# Recognition of the copper chaperone PCu(A)C by a nanobody

PCu(A)C is a bacterial copper chaperone, represented here by a protein from Sphingomonadales, or possibly one domain of it. The site examined spanned several β-strands and their adjoining loops. Variants of a nanobody (VHH) were compared at this site, each against the best design up to that point, called the working design. All structures and binding effects were computed predictions rather than measurements.

Target sequence: MLKKMRKSHSRQAMLGFLAVLAACDTSPRVEAEDAVITLPALAGRPGAAYFRLETNQAGDRLLRVETDAAGRAELHETMTAGGMAGMAPLASAPFDTDGTLAFTPGGRHAMLFDMKPGFAAGSKAKMTFTFEKAPPLTIVADVRGPGQGSADHQGH

Starting nanobody: QLQLVESGGGLVQAGGSLRLSCTASGSAFEMGWFRQGPGKEREFVASIFVSGGFTYYADSVKGRFTISRDNAKNTLYLQMNSLKSEDTAVYYCAASTDPDFTGPFAHWGKGTRVTVSS

Folding the sequences together gives this model.
Amino acid sequence: MLKKMRKSHSRQAMLGFLAVLAACDTSPRVEAEDAVITLPALAGRPGAAYFRLETNQAGDRLLRVETDAAGRAELHETMTAGGMAGMAPLASAPFDTDGTLAFTPGGRHAMLFDMKPGFAAGSKAKMTFTFEKAPPLTIVADVRGPGQGSADHQGH
Amino acid sequence: QLQLVESGGGLVQAGGSLRLSCTASGSAFEMGWFRQGPGKEREFVASIFVSGGFTYYADSVKGRFTISRDNAKNTLYLQMNSLKSEDTAVYYCAASTDPDFTGPFAHWGKGTRVTVSS
């Protein structure tokens, strides 16, 4: 195996490849995209939060969402069974095997209770995500008007 | 098409009680009651999430009206107690099927008339 000049280049390529892999951060880390809060159409009712998360840590899960725009949040998923549409609470949401987790209208969402005044459409709010493995992530979400959590409203 | 059919309206004396019903032909995330009195704009009365059963009431009806659902019958109820003349209105059943549940209600029944006499 190790007699040729090509074997020496292969060792350098393997060291270079290993250096590239070692330069990839292996610490648990989550990134957020497309984070949105939709305000309720009627005062006193819950809002919604939608987002996409990506992790480098297989087997992680989202445990909790918090925001300065609401008093509390619960994780839910949409379900339809027997002619009944509804939402079921989630104690946690595991990342998919590809390291992604999507909360979108018609799927999973964070239901935001006790919406606080002072957050109008076009403003910003903080969101904090708590995970089983990764450190907490805090990001800025866009605040939108009622029913503006999906691309369908853009097509109108 | 989600169809909503109200029933149970009628004439009732002030201080009395009445129960409205609304049967839905399909699934919704949220259902509610609105009303329109003579010469007034339609106003929110009460709503309930189908899952979780969270309820919301207009201030004018809190403590007097109770919204509920029978999931097996896909039927929404409004129990109205201690009725006042200002509760006279056409009462509309409404539903939202929007995956973004924060949106406005898009499905409406034809209404049922409630008249409260002194």

Residues are numbered sequentially along each chain, not by an antibody scheme.

## 1. Positions 54 and 103

The first candidate had leucine in place of Phe54 and alanine in place of Gly103. Phe54 had rested on target Phe113, while Gly103 grazed target Ala41, Pro146 and Gly147. Predicted affinity rose, and both substitutions entered the working design. Leu54 lay against target Met111, and Ala103 kept the same light contacts. Leucine may have fitted the hydrophobic surface better, or alanine may have stiffened its loop; their effects were not separated.

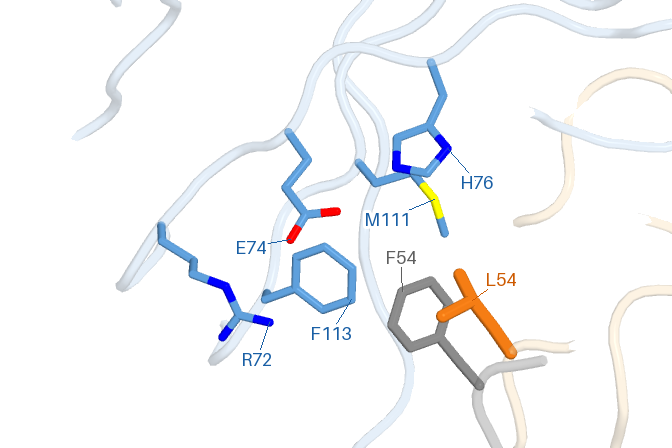
Leucine (orange) in place of Phe54 (gray), with target residues in blue, including His76, Met111 and Phe113. Each close-up shows one of several predicted models, with close polar atoms joined by dashes; the text counts only contacts that most of the models share.

## 2. Position 100

Alanine was tried in place of Asp100, which had hydrogen-bonded to target Thr38 and Tyr50 and to the backbone of Gln148 and Gly149. Predicted binding was weaker, and aspartate stayed. Ala100 only brushed target Tyr50, Pro105 and Gly147. A methyl group cannot accept hydrogen bonds from hydroxyls or backbone amides, which probably explained the loss.

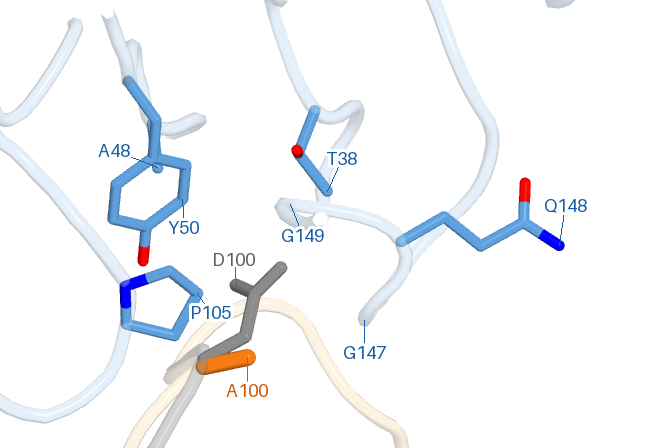
Alanine in place of Asp100, with target Thr38, Tyr50, Gln148 and Gly149.

## 3. Positions 27 and 106

This candidate combined isoleucine in place of Ser27 with asparagine in place of Ala106. Ser27 had scarcely reached target Gly83, and Ala106 had no lasting contact. The calculation favored the pair, and both were carried forward. Ile27 settled against target Gly83 and Ala85, while Asn106 found no steady partner. Added nonpolar contact was a plausible cause, although neither substitution was tested alone.

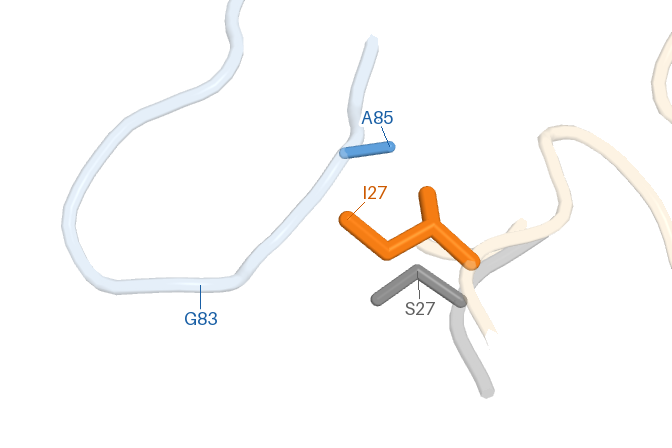
Isoleucine in place of Ser27, with target Gly83 and Ala85.

## 4. Position 100

Phenylalanine stood in place of Asp100, which had supplemented its hydrogen bonds by packing against target Thr38, Tyr50, Pro105 and Gly147. Predicted affinity fell sharply, and the candidate was set aside. The ring touched target Tyr50, Pro105, Gly147 and Gly149 without hydrogen bonding, and binder Pro99 lost its hold on target Pro105 and Gly106. Bulk apparently compounded the loss of the carboxylate.

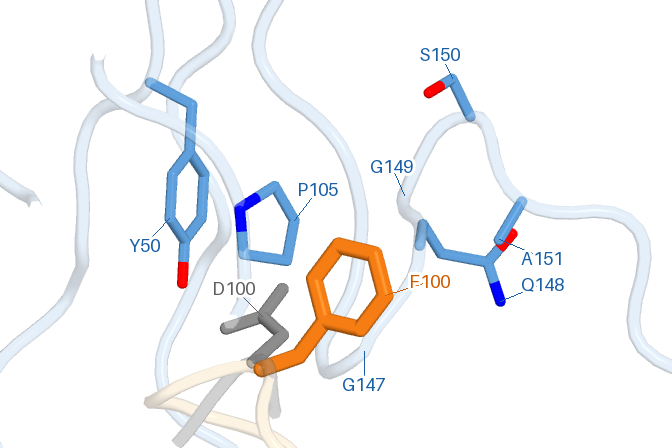
Phenylalanine in place of Asp100, with target Tyr50, Pro105, Gly147 and Gly149.

## 5. Positions 27 and 101

Valine in place of Ile27 accompanied aspartate in place of Phe101. Ile27 had touched target Gly83 and Ala85; Phe101 had covered target Pro46, Gly47, Ala48, Met87, His109 and Met111. The candidate was predicted to bind worse and was dropped. Val27 preserved its contacts. Asp101 hydrogen-bonded to target His109 and, through its backbone, Tyr50, but packed only against His109 and Met111. A charge in these largely nonpolar surroundings may have cost more than the new bonds returned.

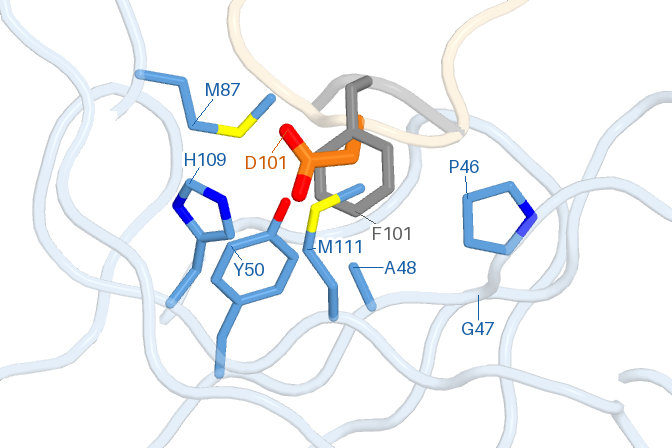
Aspartate in place of Phe101, with target Tyr50, Met87, His109 and Met111.

## 6. Positions 28 and 102

Methionine was introduced in place of Ala28, which had skimmed target Ala85, and leucine in place of Thr102. The threonine had nestled among target Thr38, Leu39, Pro40, Gly47 and Ala48, hydrogen-bonding to Thr38 and the backbones of Ala41 and Gly147. Predicted binding was much weaker, and neither substitution was kept. Met28 remained peripheral, Leu102 lost those hydrogen bonds, and the nanobody shifted. Leucine was probably too large and nonpolar for this recess.

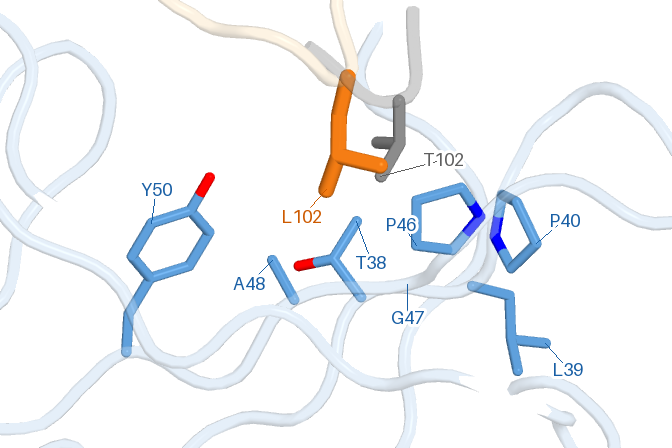
Leucine in place of Thr102, with target Thr38, Leu39, Pro40, Gly47 and Ala48.

## 7. Positions 99 and 100

The next candidate had asparagine in place of Pro99 and glutamate in place of Asp100. Pro99 had contacted target Pro105 and Gly106, beside the aspartate's polar network. The calculation disfavored the pair, leaving the working design unchanged. Asn99 retained both partners. Glu100 still bonded to target Thr38 and Tyr50, but engaged the backbone at Gly147 instead of Gln148 and Gly149. Either the longer acid or the loss of proline's rigidity could have been responsible.

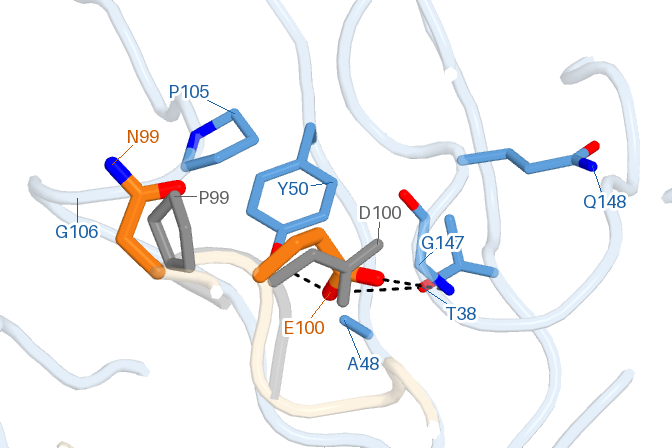
Asparagine in place of Pro99 and glutamate in place of Asp100, with target Thr38, Tyr50, Gly106 and Gly147.

## 8. Positions 27 and 101

Serine in place of Ile27 was paired with valine in place of Phe101. The old residues had lain, respectively, on target Gly83 and Ala85 and on the patch around target Pro46, Met87 and Met111. Predicted affinity fell steeply, and the pair was discarded. Ser27 hydrogen-bonded to the backbone of target Gly83. Val101 made a backbone bond to target Tyr50 but packed only against His109 and Met111, and binder Thr102 lost its bond to target Ala41. Reduced packing at both positions may have added up.

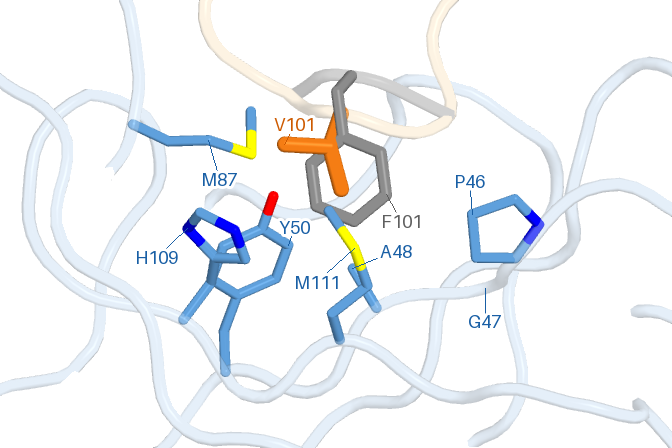
Valine in place of Phe101, with target Pro46, Tyr50, His109 and Met111.

## 9. Position 98

Serine was tested in place of Asp98, which had made only glancing contact with target Gly147. The candidate was predicted to bind worse, so aspartate remained. Ser98 had no persistent target contact, and binder Ser51 lost its hydrogen bond to target Met87. The local contacts did not explain the result; aspartate may have helped shape its own loop.

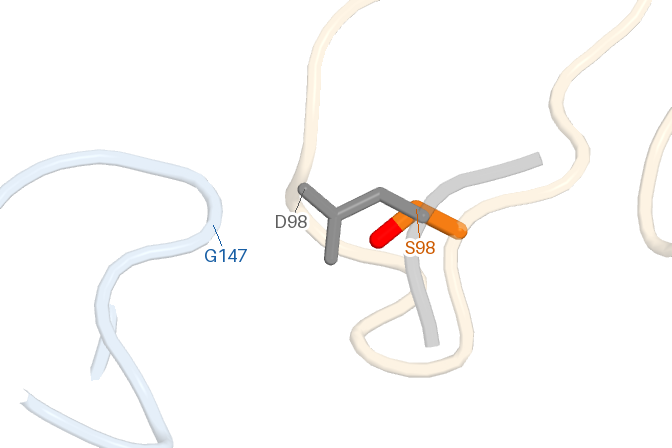
Serine in place of Asp98, with target Gly147.

## 10. Position 102

Arginine was put in place of Thr102, the hydrogen-bonded occupant of the recess beside target Thr38. The calculation strongly disfavored it, and threonine was retained. No reliable bound arrangement emerged, so new contacts could not be assigned. A long, charged side chain probably could not fit the space.

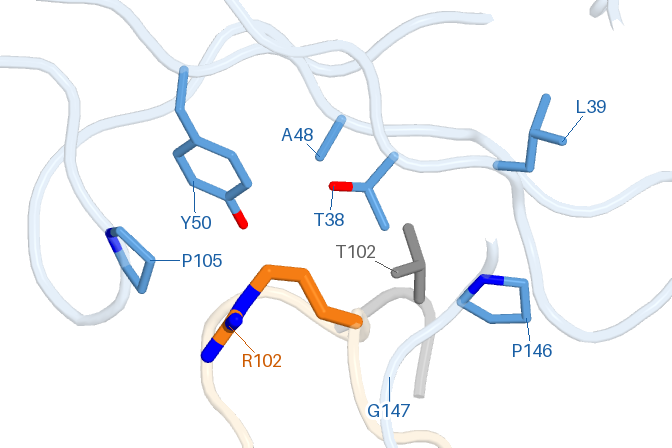
Arginine in place of Thr102, with target Thr38, Leu39, Ala48 and Gly147.

## 11. Positions 56 and 105

This candidate carried asparagine in place of Tyr56 and lysine in place of Phe105. Tyr56 had leaned on target Arg45 and Pro46, while Phe105 lightly touched target Leu42 and Arg45. Predicted binding was far weaker, and neither substitution advanced. The modelled complex was too uncertain to interpret. Lost aromatic packing and a positive charge near target Arg45 were both possible causes.

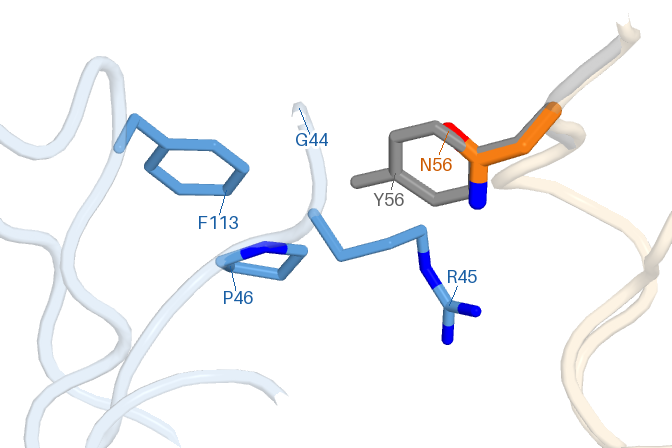
Asparagine in place of Tyr56, laid onto the earlier design's pose, with target Gly44, Arg45, Pro46 and Phe113.

## 12. Positions 101 and 102

Tyrosine in place of Phe101 came with asparagine in place of Thr102. The original pair had covered the patch around target Met111 and filled the recess beside Thr38. Predicted affinity dropped greatly, and the working design stood. Tyr101 kept much of the packing and hydrogen-bonded to the backbone of target Gly47. Asn102 bonded to target Thr38, Leu39 and Ala41, but packed only against Pro40 and lost the Gly147 bond. New hydrogen bonds seemingly could not replace a close fit, though tyrosine may have shared the cost.

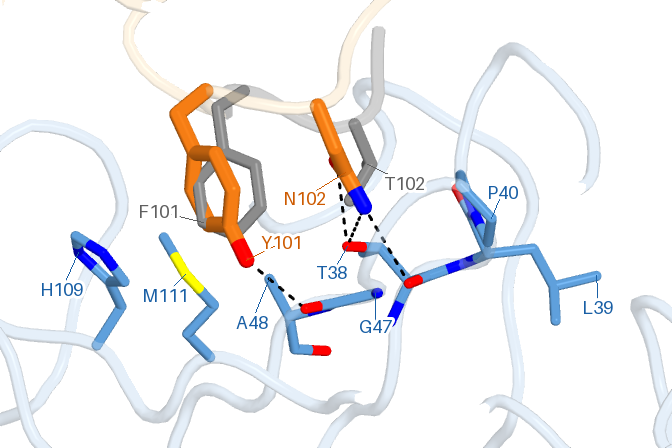
Tyrosine in place of Phe101 and asparagine in place of Thr102, with target Thr38, Leu39, Pro40, Gly47 and Met111.

## 13. Position 101

Proline alone was tried in place of Phe101, whose ring had stretched from target Pro46 to Met87 and His109. Predicted affinity was essentially unchanged, and phenylalanine was kept. Pro101 touched a smaller area, comprising target Ala48, His109 and Met111. An aromatic ring thus appeared dispensable, perhaps because proline's rigidity offset the lost contact.

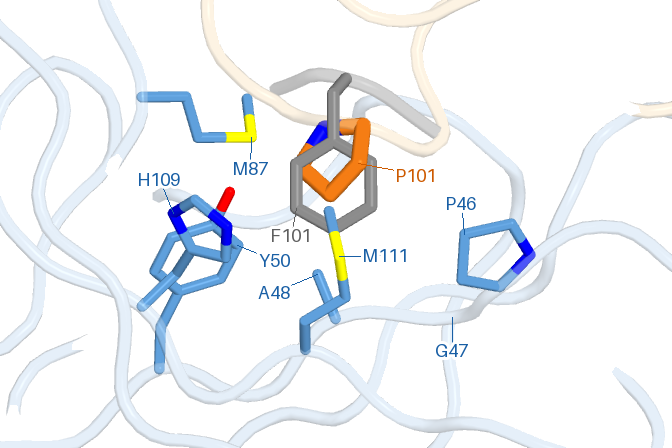
Proline in place of Phe101, with target Ala48, His109 and Met111.

## 14. Position 102

Phenylalanine was examined in place of Thr102, which had fitted between the target's Thr38–Ala41 segment and its Gly47 and Ala48. The candidate was predicted to bind much worse and was not retained. It could not be placed on the target with confidence. As with the other larger residues tried here, crowding was a likely cause.

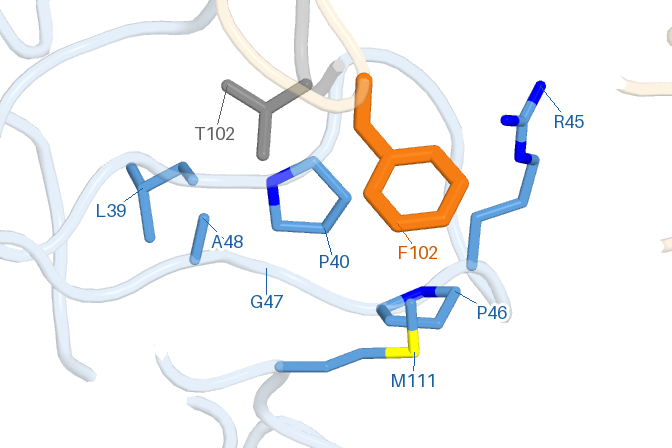
Phenylalanine in place of Thr102, with target Leu39, Pro40, Gly47 and Ala48.

## 15. Position 52

Leucine was introduced in place of Gly52, which had made no sustained contact with the target. Predicted binding was stronger, and leucine joined the working design. It packed against target His76, Met87 and Met111, while binder Phe29 gained contact with target Gly86. The gain probably came from covering hydrophobic surface that glycine, lacking a side chain, could not reach.

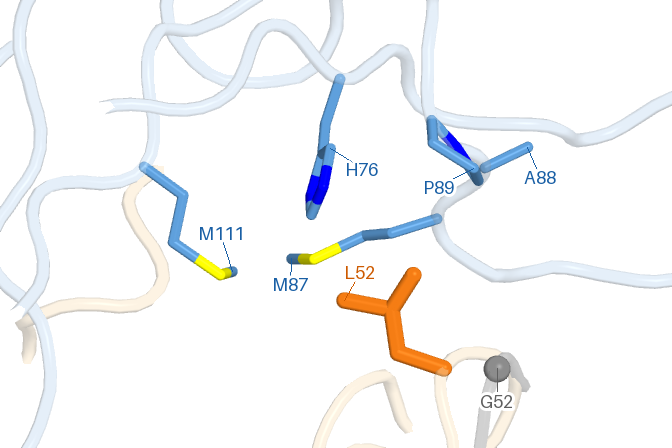
Leucine in place of Gly52, with target His76, Met87 and Met111.

## 16. Position 52

Phenylalanine was then put in place of Leu52, which had bridged target His76, Met87 and Met111. Predicted affinity fell, so leucine stayed. The ring met target His76 and Pro89 but left both methionines. A branched aliphatic group apparently matched this surface more closely than a larger, flat ring.

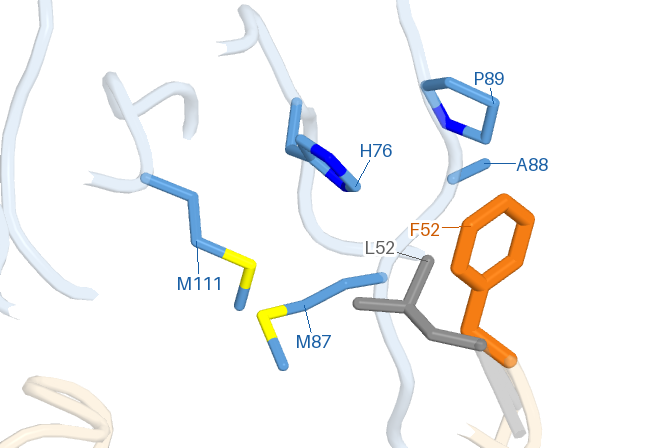
Phenylalanine in place of Leu52, with target His76, Met87, Pro89 and Met111.

## 17. Position 56

This candidate had phenylalanine in place of Tyr56, which had lain along target Gly44, Arg45 and Pro46. The calculation showed no clear preference, and tyrosine remained. Phe56 still rested on target Arg45 and Pro46, suggesting that the ring supplied the useful contact and the hydroxyl added little.

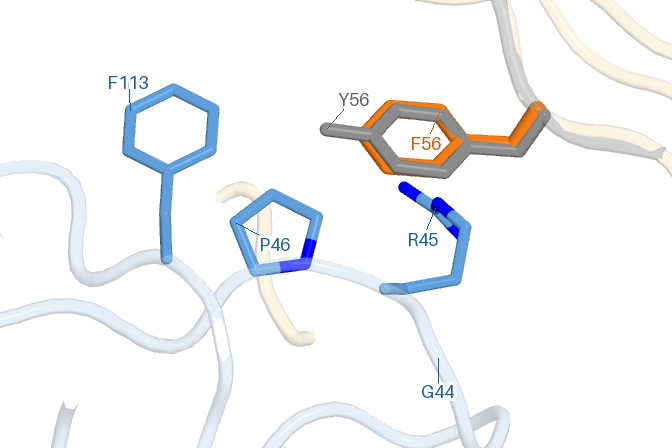
Phenylalanine in place of Tyr56, with target Gly44, Arg45 and Pro46.

## 18. Positions 29 and 101

Leucine in place of Phe29 was combined with valine in place of Phe101. Phe29 had touched target Thr78, Ala85, Gly86 and Met87, and Phe101 the patch around target Met111. Predicted binding was about the same, and neither substitution was adopted. Leu29 retained target Thr78 and Gly86; Val101 contacted target Met87 and His109 and bonded through its backbone to Tyr50. The contrast with candidate 8 suggested that valine's effect depended on context, here including binder Ile27 and Leu52.

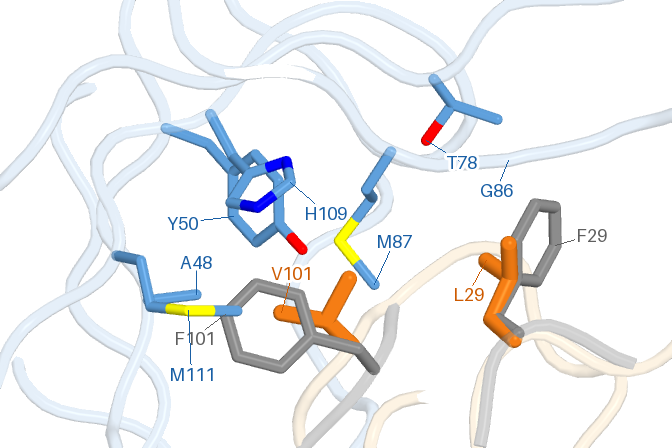
Leucine in place of Phe29 and valine in place of Phe101, with target Tyr50, Thr78, Gly86, Met87 and His109.

## The resulting design and the target's preferences

Candidate 15 was the best overall and was predicted to bind far better than the starting nanobody. It carried the new residues Ile27, Leu52, Leu54, Ala103 and Asn106.

Final sequence: QLQLVESGGGLVQAGGSLRLSCTASGIAFEMGWFRQGPGKEREFVASIFVSLGLTYYADSVKGRFTISRDNAKNTLYLQMNSLKSEDTAVYYCAASTDPDFTAPFNHWGKGTRVTVSS

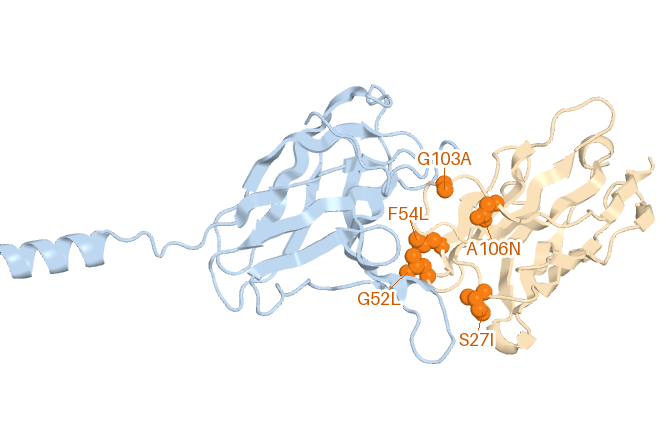
The whole final complex, with the target pale blue, the nanobody pale orange and side chains that differ from the start as orange spheres.

The predictions favored a precisely fitted polar center. Binder position 100 was best served by aspartate, whose short acidic side chain reached target Thr38, Tyr50 and the Gln148–Gly149 backbone. Binder position 102 called for threonine, small enough for its recess and able to hydrogen-bond there. Binder Asp98 was also preferred to serine despite little direct contact.

Around this center, the predictions favored nonpolar coverage: leucine at binder position 52 against the target methionines, and either tyrosine or phenylalanine at 56 against target Arg45 and Pro46. Binder position 101 accepted phenylalanine, proline and, in one setting, valine. The binder's Leu54 with Ala103, and Ile27 with Asn106, were supported only as pairs.

The calculation disfavored larger residues at binder position 102, removal of the carboxylate at 100 and phenylalanine at 52. Paired substitutions also argued, less directly, against a longer acid at 100, a charge at 101, and polar replacements for the aromatic residues near target Arg45.